The starting design is an antibody Fv, a heavy and a light variable domain, set against the strands and neighbouring loops of a bacterial DUF2171 domain-containing protein.

Target: MREQIDIGYQTFVSDGDDAFGAIREVSADSLVVYVENAGDFHVPLDAVEAVHFQKVIFDCGKLDRRLREAIGHAHDAESRP

Starting design: VH: QVQLKESGPGLVAPSQSLSITCTVSGFSLSKYAINWVRQPPGKGLEWLGMIKGDGSTNYNSALKSRLSISKDNSKSQVFLKMNSLHTDDTARYYCARERFLFFDYWGQGTTLTVSS VL: DIQMTQSPASLSASVGETVTITCRASGNIYIDLAWYQQKQGKSPQLLVYYNKVLHDGVPSRFSGSGSGTQYSLKINSLQPEDFGSYYCQHIDYNPSTFGGGTKLEIK

Computed backbone of the complex, before any changes:
């Protein structure tokens, strides 16, 4: 898992949405993710559902409540006027 | 498509105030920070300040006493106000969207000339 | 306050050459470095963020590297469209600072 994730990979909860953040740091059992407009969050690696094409997709059910709330606000910004 | 466009007065006399509007499209101001950067003719880039999605601001400490950044999320507009203009404030003024802490989209810029 | 010292201030090179532009930070900035290209009369455009990550659509002949206080932008096999000015930028959660710029002229 760590070998497939690198700094700068964009982060998603659904492959079809725009990214909510980017990987800032990769550790043995966790990631640091910058979430747009909300700052850095520590995320356990076991919350990663898939990694492909420089994208990290998380299992939303494995994310803590503060992170899920921050992600929800980031996704609202993707709507076109 | 993400777009930003600055509009301003063009020419302003010294000691007056500047107001420049950045109009954005393709994203929500409630979710992305907007940064202001200026560039005097023939010179480099100078960061002025920013406004976050939640409305909080940070300013270049050298200019903080003269700067104010605000926005109207519903109109997709960000406003830069600078008081007590000097001829040294002559520059091209840009707004830029912050993504992942860096500026991924820039407006075309608008030129301000401070001259009597 | 982090200061960014960029060098050289100007650089001339021929098409096909490899060039390197450097930025020195006054303190450790980790990965919080970006590079921008500005062609004459145009807005800056993001090339590299987080030190080494290429922005979408940036050709692979561009690469960023470095750590601590020393960072570089390398342009392999220089093309005519690469001339212009280049700026490094430091930003984390504090006020942003730009390097002084490097003007790249094609011989």
């Amino acid at each position: 898992m760590r070998e497939q994730i690198d700094i700068g990979y964009q982060t998603f909860v659904s492959d079809g949405d725009d990214a909510f953040g980017a990987i800032r740091e990769v550790s043995a059992d966790s990631l640091v993710v910058y979430v747009e407009n909300a700052g850095d969050f520590h995320v356990p690696l076991d919350a990663v559902e898939a990694v492909h094409f420089q994208k990290v997709i998380f299992d939303c059910g494995k994310l803590d409540r503060r992170l899920r709330e921050a992600i929800g606000h980031a996704h609202d910004a993707e709507s076109r006027p | 498509q993400v777009q930003l466009k600055e509009s301003g007065p063009g020419l302003v006399a010294p000691s007056q105030s500047l107001s420049i509007t950045c109009t954005v499209s393709g994203f929500s101001l409630s979710k992305y920070a907007i940064n202001w950067v200026r560039q005097p003719p023939g010179k480099g880039l100078e960061w002025l300040g920013m406004i976050k999605g939640d409305g909080s601001t940070n300013y270049n400490s050298a200019l903080k006493s003269r700067l104010s950044i605000s926005k109207d999320n519903s109109k997709s507009q960000v406003f830069l106000k600078m008081n007590s203009l000097h001829t040294d404030d002559t520059a091209r003024y840009y707004c830029a969207r912050e993504r992942f802490l860096f500026f991924d989209y820039w407006g075309q810029g608008t030129t301000l000339t401070v001259s009597s | 306050d982090i200061q960014m010292t960029q060098s050289p201030a100007s650089l001339s090179a021929s098409v096909g050459e490899t060039v390197t532009i450097t930025c020195r930070a006054s303190g450790n900035i980790y990965i919080d470095l970006a590079w921008y290209q500005q062609k004459q009369g145009k807005s800056p455009q993001l090339l590299v963020y987080y030190n080494k990550v290429l922005h979408d659509g940036v050709p692979s002949r561009f690469s960023g590297s470095g750590s601590g206080t020393q960072y570089s932008l390398k342009i392999n096999s220089l093309q005519p469209e690469d001339f212009g000015s280049y700026y490094c930028q430091h930003i984390d959660y504090n006020p942003s600072t730009f390097g002084g710029g490097t003007k790249l002229e094609i011989k």

Binder residues carry the prefix H: or L: and are numbered sequentially along each chain, while target residues have no prefix. Nothing here is measured in a laboratory: the structures are computed, and each effect is judged from the predicted interface.

From CDR-H3, H:Phe100 lies over Gln10, Gly21 and Ala22 and makes a backbone hydrogen bond to Glu36. Beside it, H:Leu101 rests on Tyr34 and H:Arg99 forms a salt bridge with Asp18, while H:Lys31 in CDR-H1 reaches Ala74. The light chain surrounds Arg24 with L:Ile31, a salt bridge from L:Asp32, and L:Tyr50, which also covers Ile7 and Ala22. L:Val53 touches Gly8, whose backbone is hydrogen-bonded to the framework residue L:Tyr49. In CDR-L3, L:Tyr93 meets Tyr34 and hydrogen-bonds to Asp40. This design is the first template, the best design so far, on which new edits are made and against which they are judged.

The first design carries H:K31L+L:D32E+L:K52H, and its predicted binding is greatly weakened relative to the template. The model cannot place it reliably, so only the old contacts offer clues. H:Lys31 lies against Ala74, L:Lys52 grazes Asp6, and L:Asp32 pairs with Arg24. Glutamate keeps the charge of aspartate but adds a carbon, which may misplace that salt bridge, though any of the edits could be responsible.

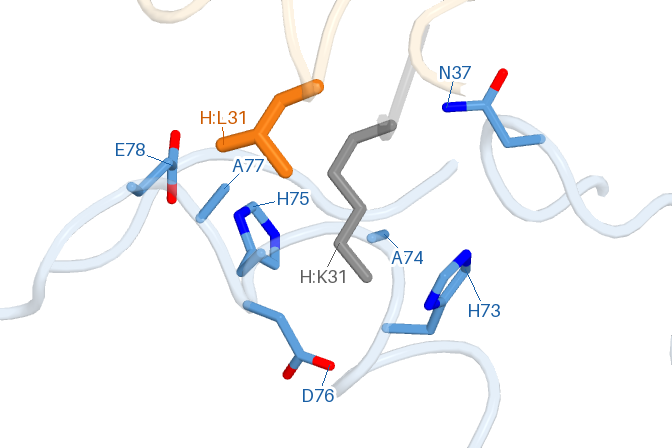
H:K31L near Asn37 and the stretch from His73 to Glu78, with the old side chain gray, the new one orange and target residues blue. Only one of the repeated predictions is pictured each time, with dashes for its possible hydrogen bonds; the text counts only contacts that most of the models share.

If the binder takes on H:F100D+L:Y93W, its engagement with the target will likely be severely impaired. Again no dependable pose emerges. Aspartate would put a charge where a nonpolar ring covers Gly21 and Ala22, close to the acidic Glu36. Tryptophan, for its part, lacks the hydroxyl with which L:Tyr93 can bond to Asp40.

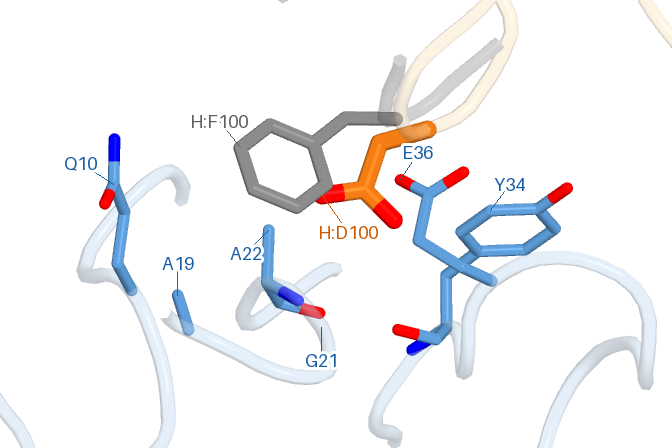
H:F100D laid onto the template's pose, with Gln10, Gly21, Ala22 and Glu36.

With H:F100Y+H:L101P, predicted affinity falls steeply, and the binder's position is uncertain. Tyrosine adds a hydroxyl that may find no room or partner at the H:Phe100 site. Proline replaces the leucine lying on Tyr34 and restricts the backbone, which could distort CDR-H3 next to its hydrogen bond with Glu36.

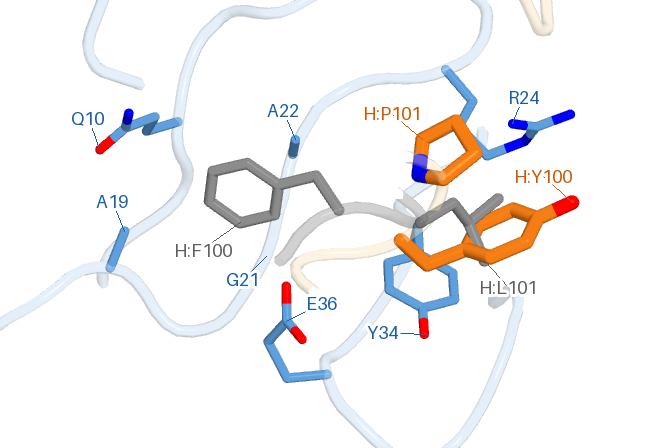
H:F100Y+H:L101P laid onto the template's pose, with Gln10, Ala22, Tyr34 and Glu36.

The edits H:K31F+L:Y50H leave predicted binding far weaker than the template's. No convincing complex forms in the model. Phenylalanine replaces the flexible lysine at Ala74, and a smaller, more polar ring replaces the tyrosine spanning Ile7, Ala22 and Arg24. The two effects cannot be separated.

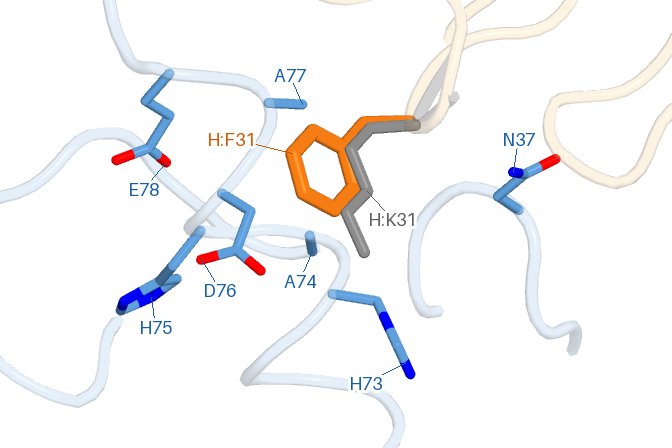
H:K31F laid onto the template's pose, near Asn37, His73 and Ala74.

If the binder takes on H:S30T+H:Y32L+H:G53A, its engagement will likely be enhanced. H:Thr30 reaches Glu78, where serine has no lasting contact. H:Leu32 settles against Glu36, whereas tyrosine only skims Asp18 and Asn37. H:Ala53 in CDR-H2 stays at the fringe, near Asn37 and Ala77, and across the interface L:Tyr30 gains a hydrogen bond to Glu25. A closer fit of CDR-H1 is a plausible cause, but the credit belongs to the set. This design becomes the template.

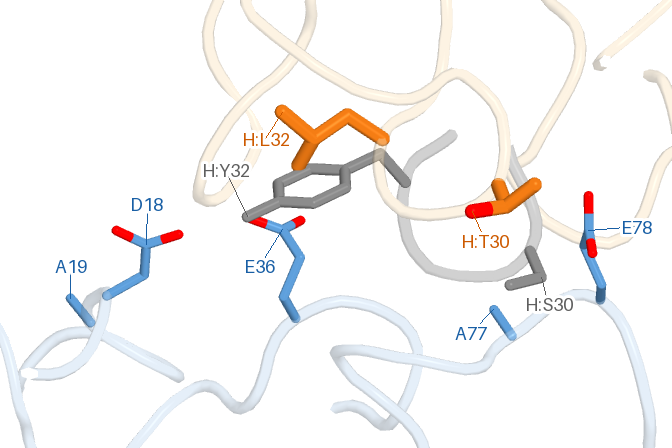
H:Y32L+H:S30T with Asp18, Ala19, Glu36, Ala77 and Glu78.

With L:Y30R+L:P95T, predicted affinity rises. The contacts do not explain why. L:Arg30 in CDR-L1 gives up the tyrosine's packing and hydrogen bond with Glu25 and makes no steady replacement in this model, and neither proline nor threonine at L:95 in CDR-L3 holds a contact with the target. Both edits pass into the template.

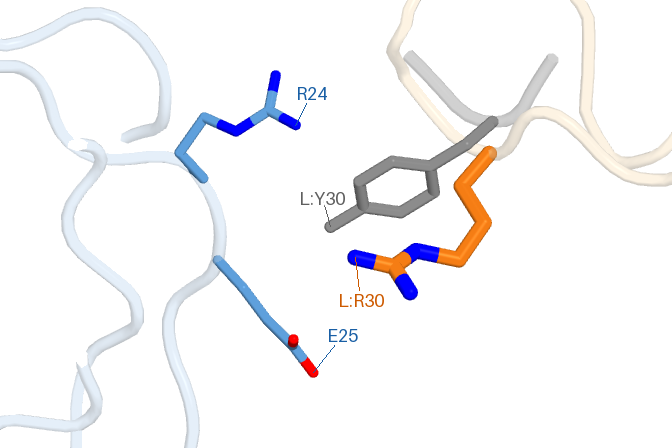
L:Y30R beside Arg24 and Glu25.

The next design adds H:G26M+L:V53A+L:Y93R, and predicted binding is improved relative to the template. By this stage L:Tyr93 lies against Tyr34 and Asn37 and hydrogen-bonds to the Asn37 backbone. Arginine keeps that bond and the Tyr34 contact, and its long side chain extends along Ala38 and Gly39. L:Ala53 loosens the valine's contact with Ile7 and Gly8, while H:26 in CDR-H1 stays clear of the target. Elsewhere, L:Tyr49 closes onto Gly8 and recovers its hydrogen bond, and H:Arg99 bonds to the Ala19 backbone. The arginine's reach may help, as may the room freed near Gly8. All three edits are carried forward.

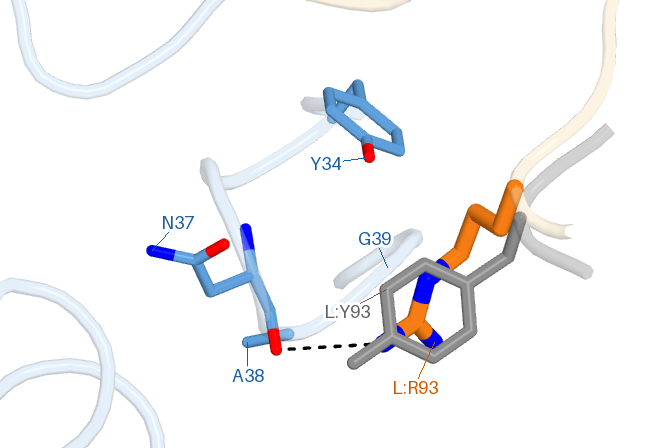
L:Y93R with Tyr34, Asn37, Ala38 and Gly39.

If the binder takes on L:Y49S+L:Y50K, its engagement will likely be badly impaired. L:Ser49 loses both the packing and the hydrogen bond at Gly8. L:Lys50 trades a ring that covers Ile7, Gly8, Ala22 and Arg24 for a positive charge close to Arg24. L:Ile31 shifts from Arg24 to Ile7, and L:Ala53 moves onto Gly8. Lost aromatic surface and charge repulsion probably both contribute.

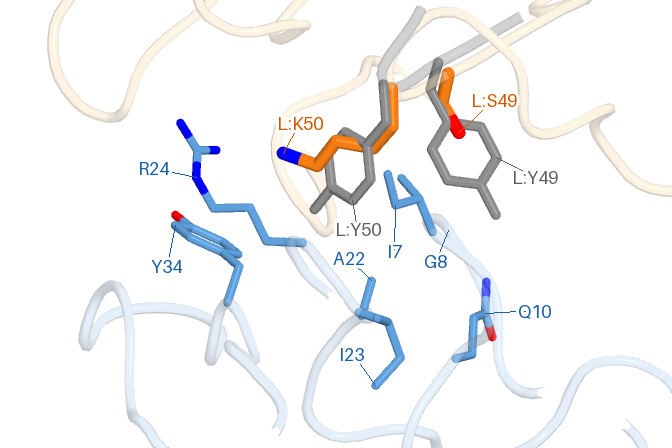
L:Y50K+L:Y49S with Ile7, Gly8, Ala22 and Arg24.

With L:I31E+L:R93E, predicted affinity drops sharply. Glutamate might seem a natural partner for Arg24, yet L:Glu31 makes no steady contact where isoleucine leans on that residue. L:Glu93 only brushes Tyr34, giving up Ala38, Gly39 and the bond to the Asn37 backbone, whose carbonyl a carboxylate cannot donate to. L:Tyr50 also slips off Gly8.

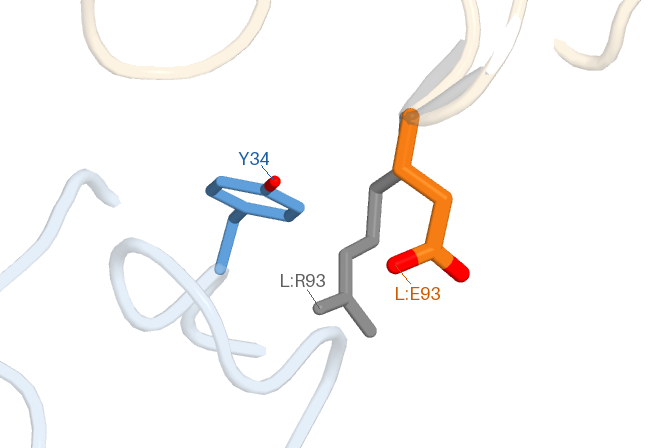
L:R93E beside Tyr34, with the old binder laid onto the new pose.

The edits H:A53R+L:Y50F+L:R93S weaken predicted binding relative to the template. H:Arg53 makes fuller contact with Asn37 than alanine does. L:Phe50 keeps Ile7, Ala22 and Arg24 and exchanges Gly8 for Ile23, so the ring does much the same work without its hydroxyl. L:Ser93, however, loses all the arginine's contacts, presumably because it is too short. That is the most visible cost, though it is not tested alone.

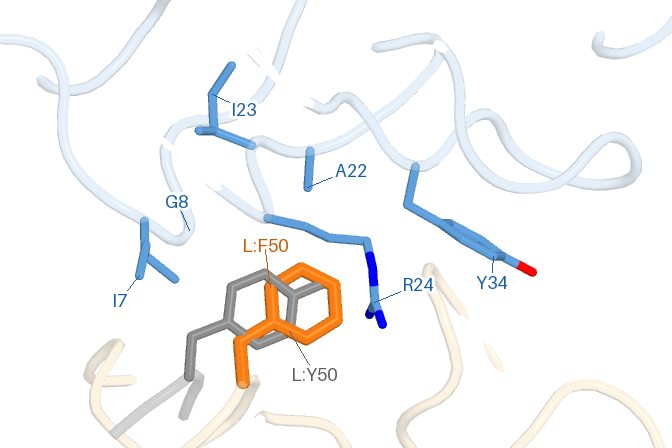
L:Y50F with Ile7, Gly8, Ala22, Ile23 and Arg24.

If the binder takes on H:F100W+L:I31V+L:Y50S, its engagement will likely be heavily impaired. In the template, H:Phe100 now spans Gln10, Ala19 through Ala22, and Glu36. Tryptophan keeps all of this, including the backbone hydrogen bond, and adds Tyr34. L:Val31 holds Arg24 and adds Ile7, and L:Ala53 moves onto Gly8. L:Ser50, though, leaves Ala22 and Arg24 and merely skirts Ile7 and Gly8. The missing ring is the likeliest cause, and gains elsewhere do not make up the loss.

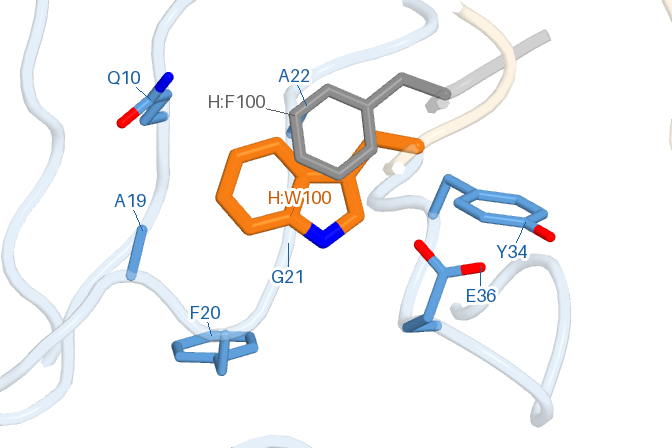
H:F100W with Gln10, Ala19 through Ala22, Tyr34 and Glu36.

With L:D32W+L:A53G, predicted affinity falls a long way, and the model finds no trustworthy placement. Bulky, neutral tryptophan cannot form the salt bridge to Arg24, while glycine removes a methyl group that is only marginally in touch with Ile7 and Gly8. Both designs that replace L:Asp32 lose their pose, which suggests that its length and charge matter together, although each has other edits too.

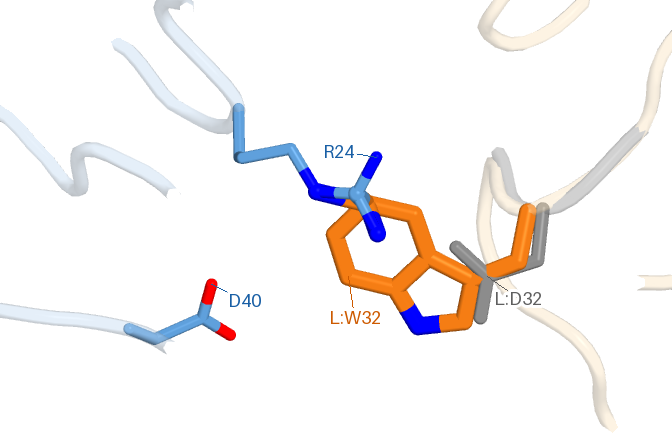
L:D32W with Arg24 and Asp40.

The pair H:F100M+L:Y50L gives predicted binding much weaker than the template's. H:Met100 keeps Gln10, Ala19, Gly21 and the backbone bond to Glu36, but no longer lies against Phe20, Ala22 or Glu36. L:Leu50 makes only glancing contact across the tyrosine's site, and L:Ala53 again moves onto Gly8. Nonpolar character alone seems insufficient at L:50, where a broad, flat ring can lie along Arg24 and the small residues beside it.

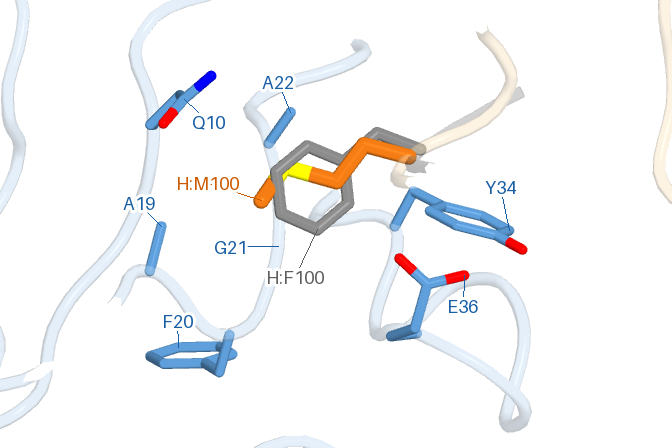
H:F100M with Gln10, Ala19 through Ala22, and Glu36.

If the binder takes on H:A53L+L:Y49L+L:K52R, its engagement will likely be impaired. H:Leu53 presses against Asn37. In CDR-L2, L:Arg52 keeps the salt bridge that lysine now makes with Asp6 and adds contact with Ile7, as does L:Ala53. L:Leu49, like serine before it, loses Gly8 altogether, and this may outweigh the additions.

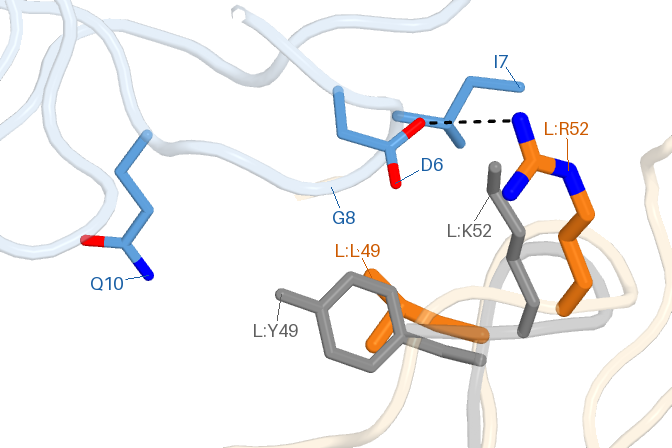
L:K52R+L:Y49L with Asp6, Ile7, Gly8 and Gln10.

With H:F100L+L:Y49F, predicted affinity stays about where it was. H:Leu100 gives up Ala19, Phe20 and Ala22 but keeps Gln10, Gly21 and Glu36, with the backbone bond, and gains Tyr34. H:Arg99 moves its hydrogen bond from Ala19 to Gln10. L:Phe49 loses the hydrogen bond to Gly8 yet still lies against it. Unless the edits offset one another, H:100 need not be aromatic, and at L:49 the ring matters more than the hydroxyl. The template is retained.

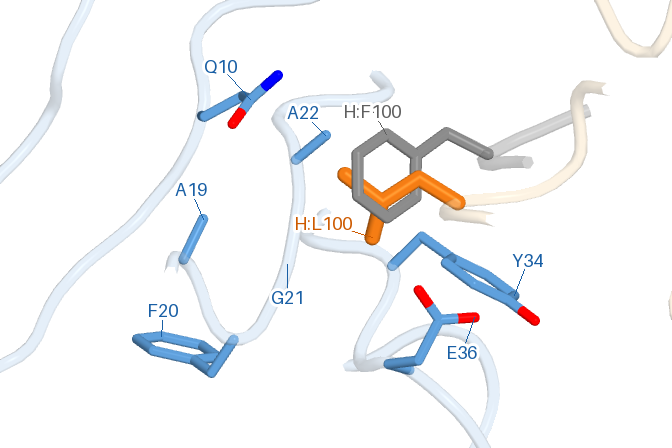
H:F100L with Gln10, Ala19 through Ala22, Tyr34 and Glu36.

The edits H:L32G+H:A53R+H:L101S greatly weaken predicted binding relative to the template. H:Gly32 and H:Ser101 keep only faint contact with Glu36 and Tyr34, respectively, where the leucines sit firmly. H:Arg53 again meets Asn37, and H:Arg99 pairs with Asp18. L:Arg93 leaves Ala38 and the Asn37 backbone for a salt bridge with Asp40, which brings it near the like charge of Arg24. The new salt bridges apparently cannot replace the lost packing.

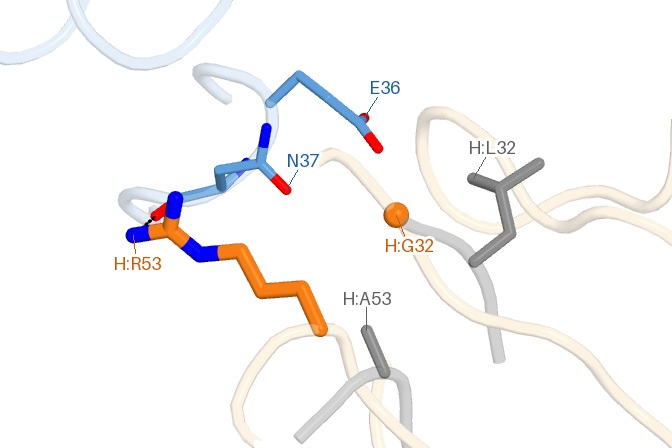
H:A53R+H:L32G with Glu36 and Asn37.

The best design is therefore the template carrying H:G26M+H:S30T+H:Y32L+H:G53A+L:Y30R+L:V53A+L:Y93R+L:P95T. Its interface is modelled with confidence, and it is predicted to bind far better than the starting design. In this model H:Lys31 makes a backbone hydrogen bond to Asn37, and L:Arg30 forms a salt bridge with Glu25, although it also lies near Arg24.

Final design: VH: QVQLKESGPGLVAPSQSLSITCTVSMFSLTKLAINWVRQPPGKGLEWLGMIKADGSTNYNSALKSRLSISKDNSKSQVFLKMNSLHTDDTARYYCARERFLFFDYWGQGTTLTVSS VL: DIQMTQSPASLSASVGETVTITCRASGNIRIDLAWYQQKQGKSPQLLVYYNKALHDGVPSRFSGSGSGTQYSLKINSLQPEDFGSYYCQHIDRNTSTFGGGTKLEIK

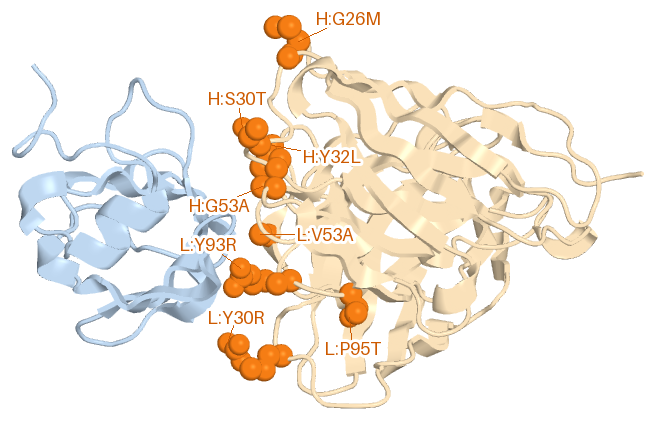
The whole final complex, with the target pale blue, the binder pale orange and the side chains that differ from the start as orange spheres.

Since every design combines edits, the preferences at single positions remain inferences. The predictions favor a binder that covers the strand surface around Gln10 and Gly21 with phenylalanine, or perhaps leucine, at H:100 and keeps its backbone bond to Glu36, with leucines at H:32 and H:101 against Glu36 and Tyr34. On the light chain they favor aromatic rings at L:49 and L:50 over Gly8, Ile7 and Ala22, with tyrosine the best-supported choice at L:50. Arg24 is best met by that ring, nonpolar L:Ile31 and the short carboxylate of L:Asp32. Long basic side chains suit the edges, with L:Arg93 along Tyr34 and Asn37 through Gly39, and L:Lys52 at Asp6.

The predictions disfavor removing the rings at L:49 and L:50, replacing L:Asp32, placing a positive charge at L:50, or putting acids at H:100, L:31 or L:93. They also argue against stripping back the heavy-chain leucines, and show no benefit from designs with a large residue at H:53. Extra contacts at the rim do not rescue any design that gives up the central packing.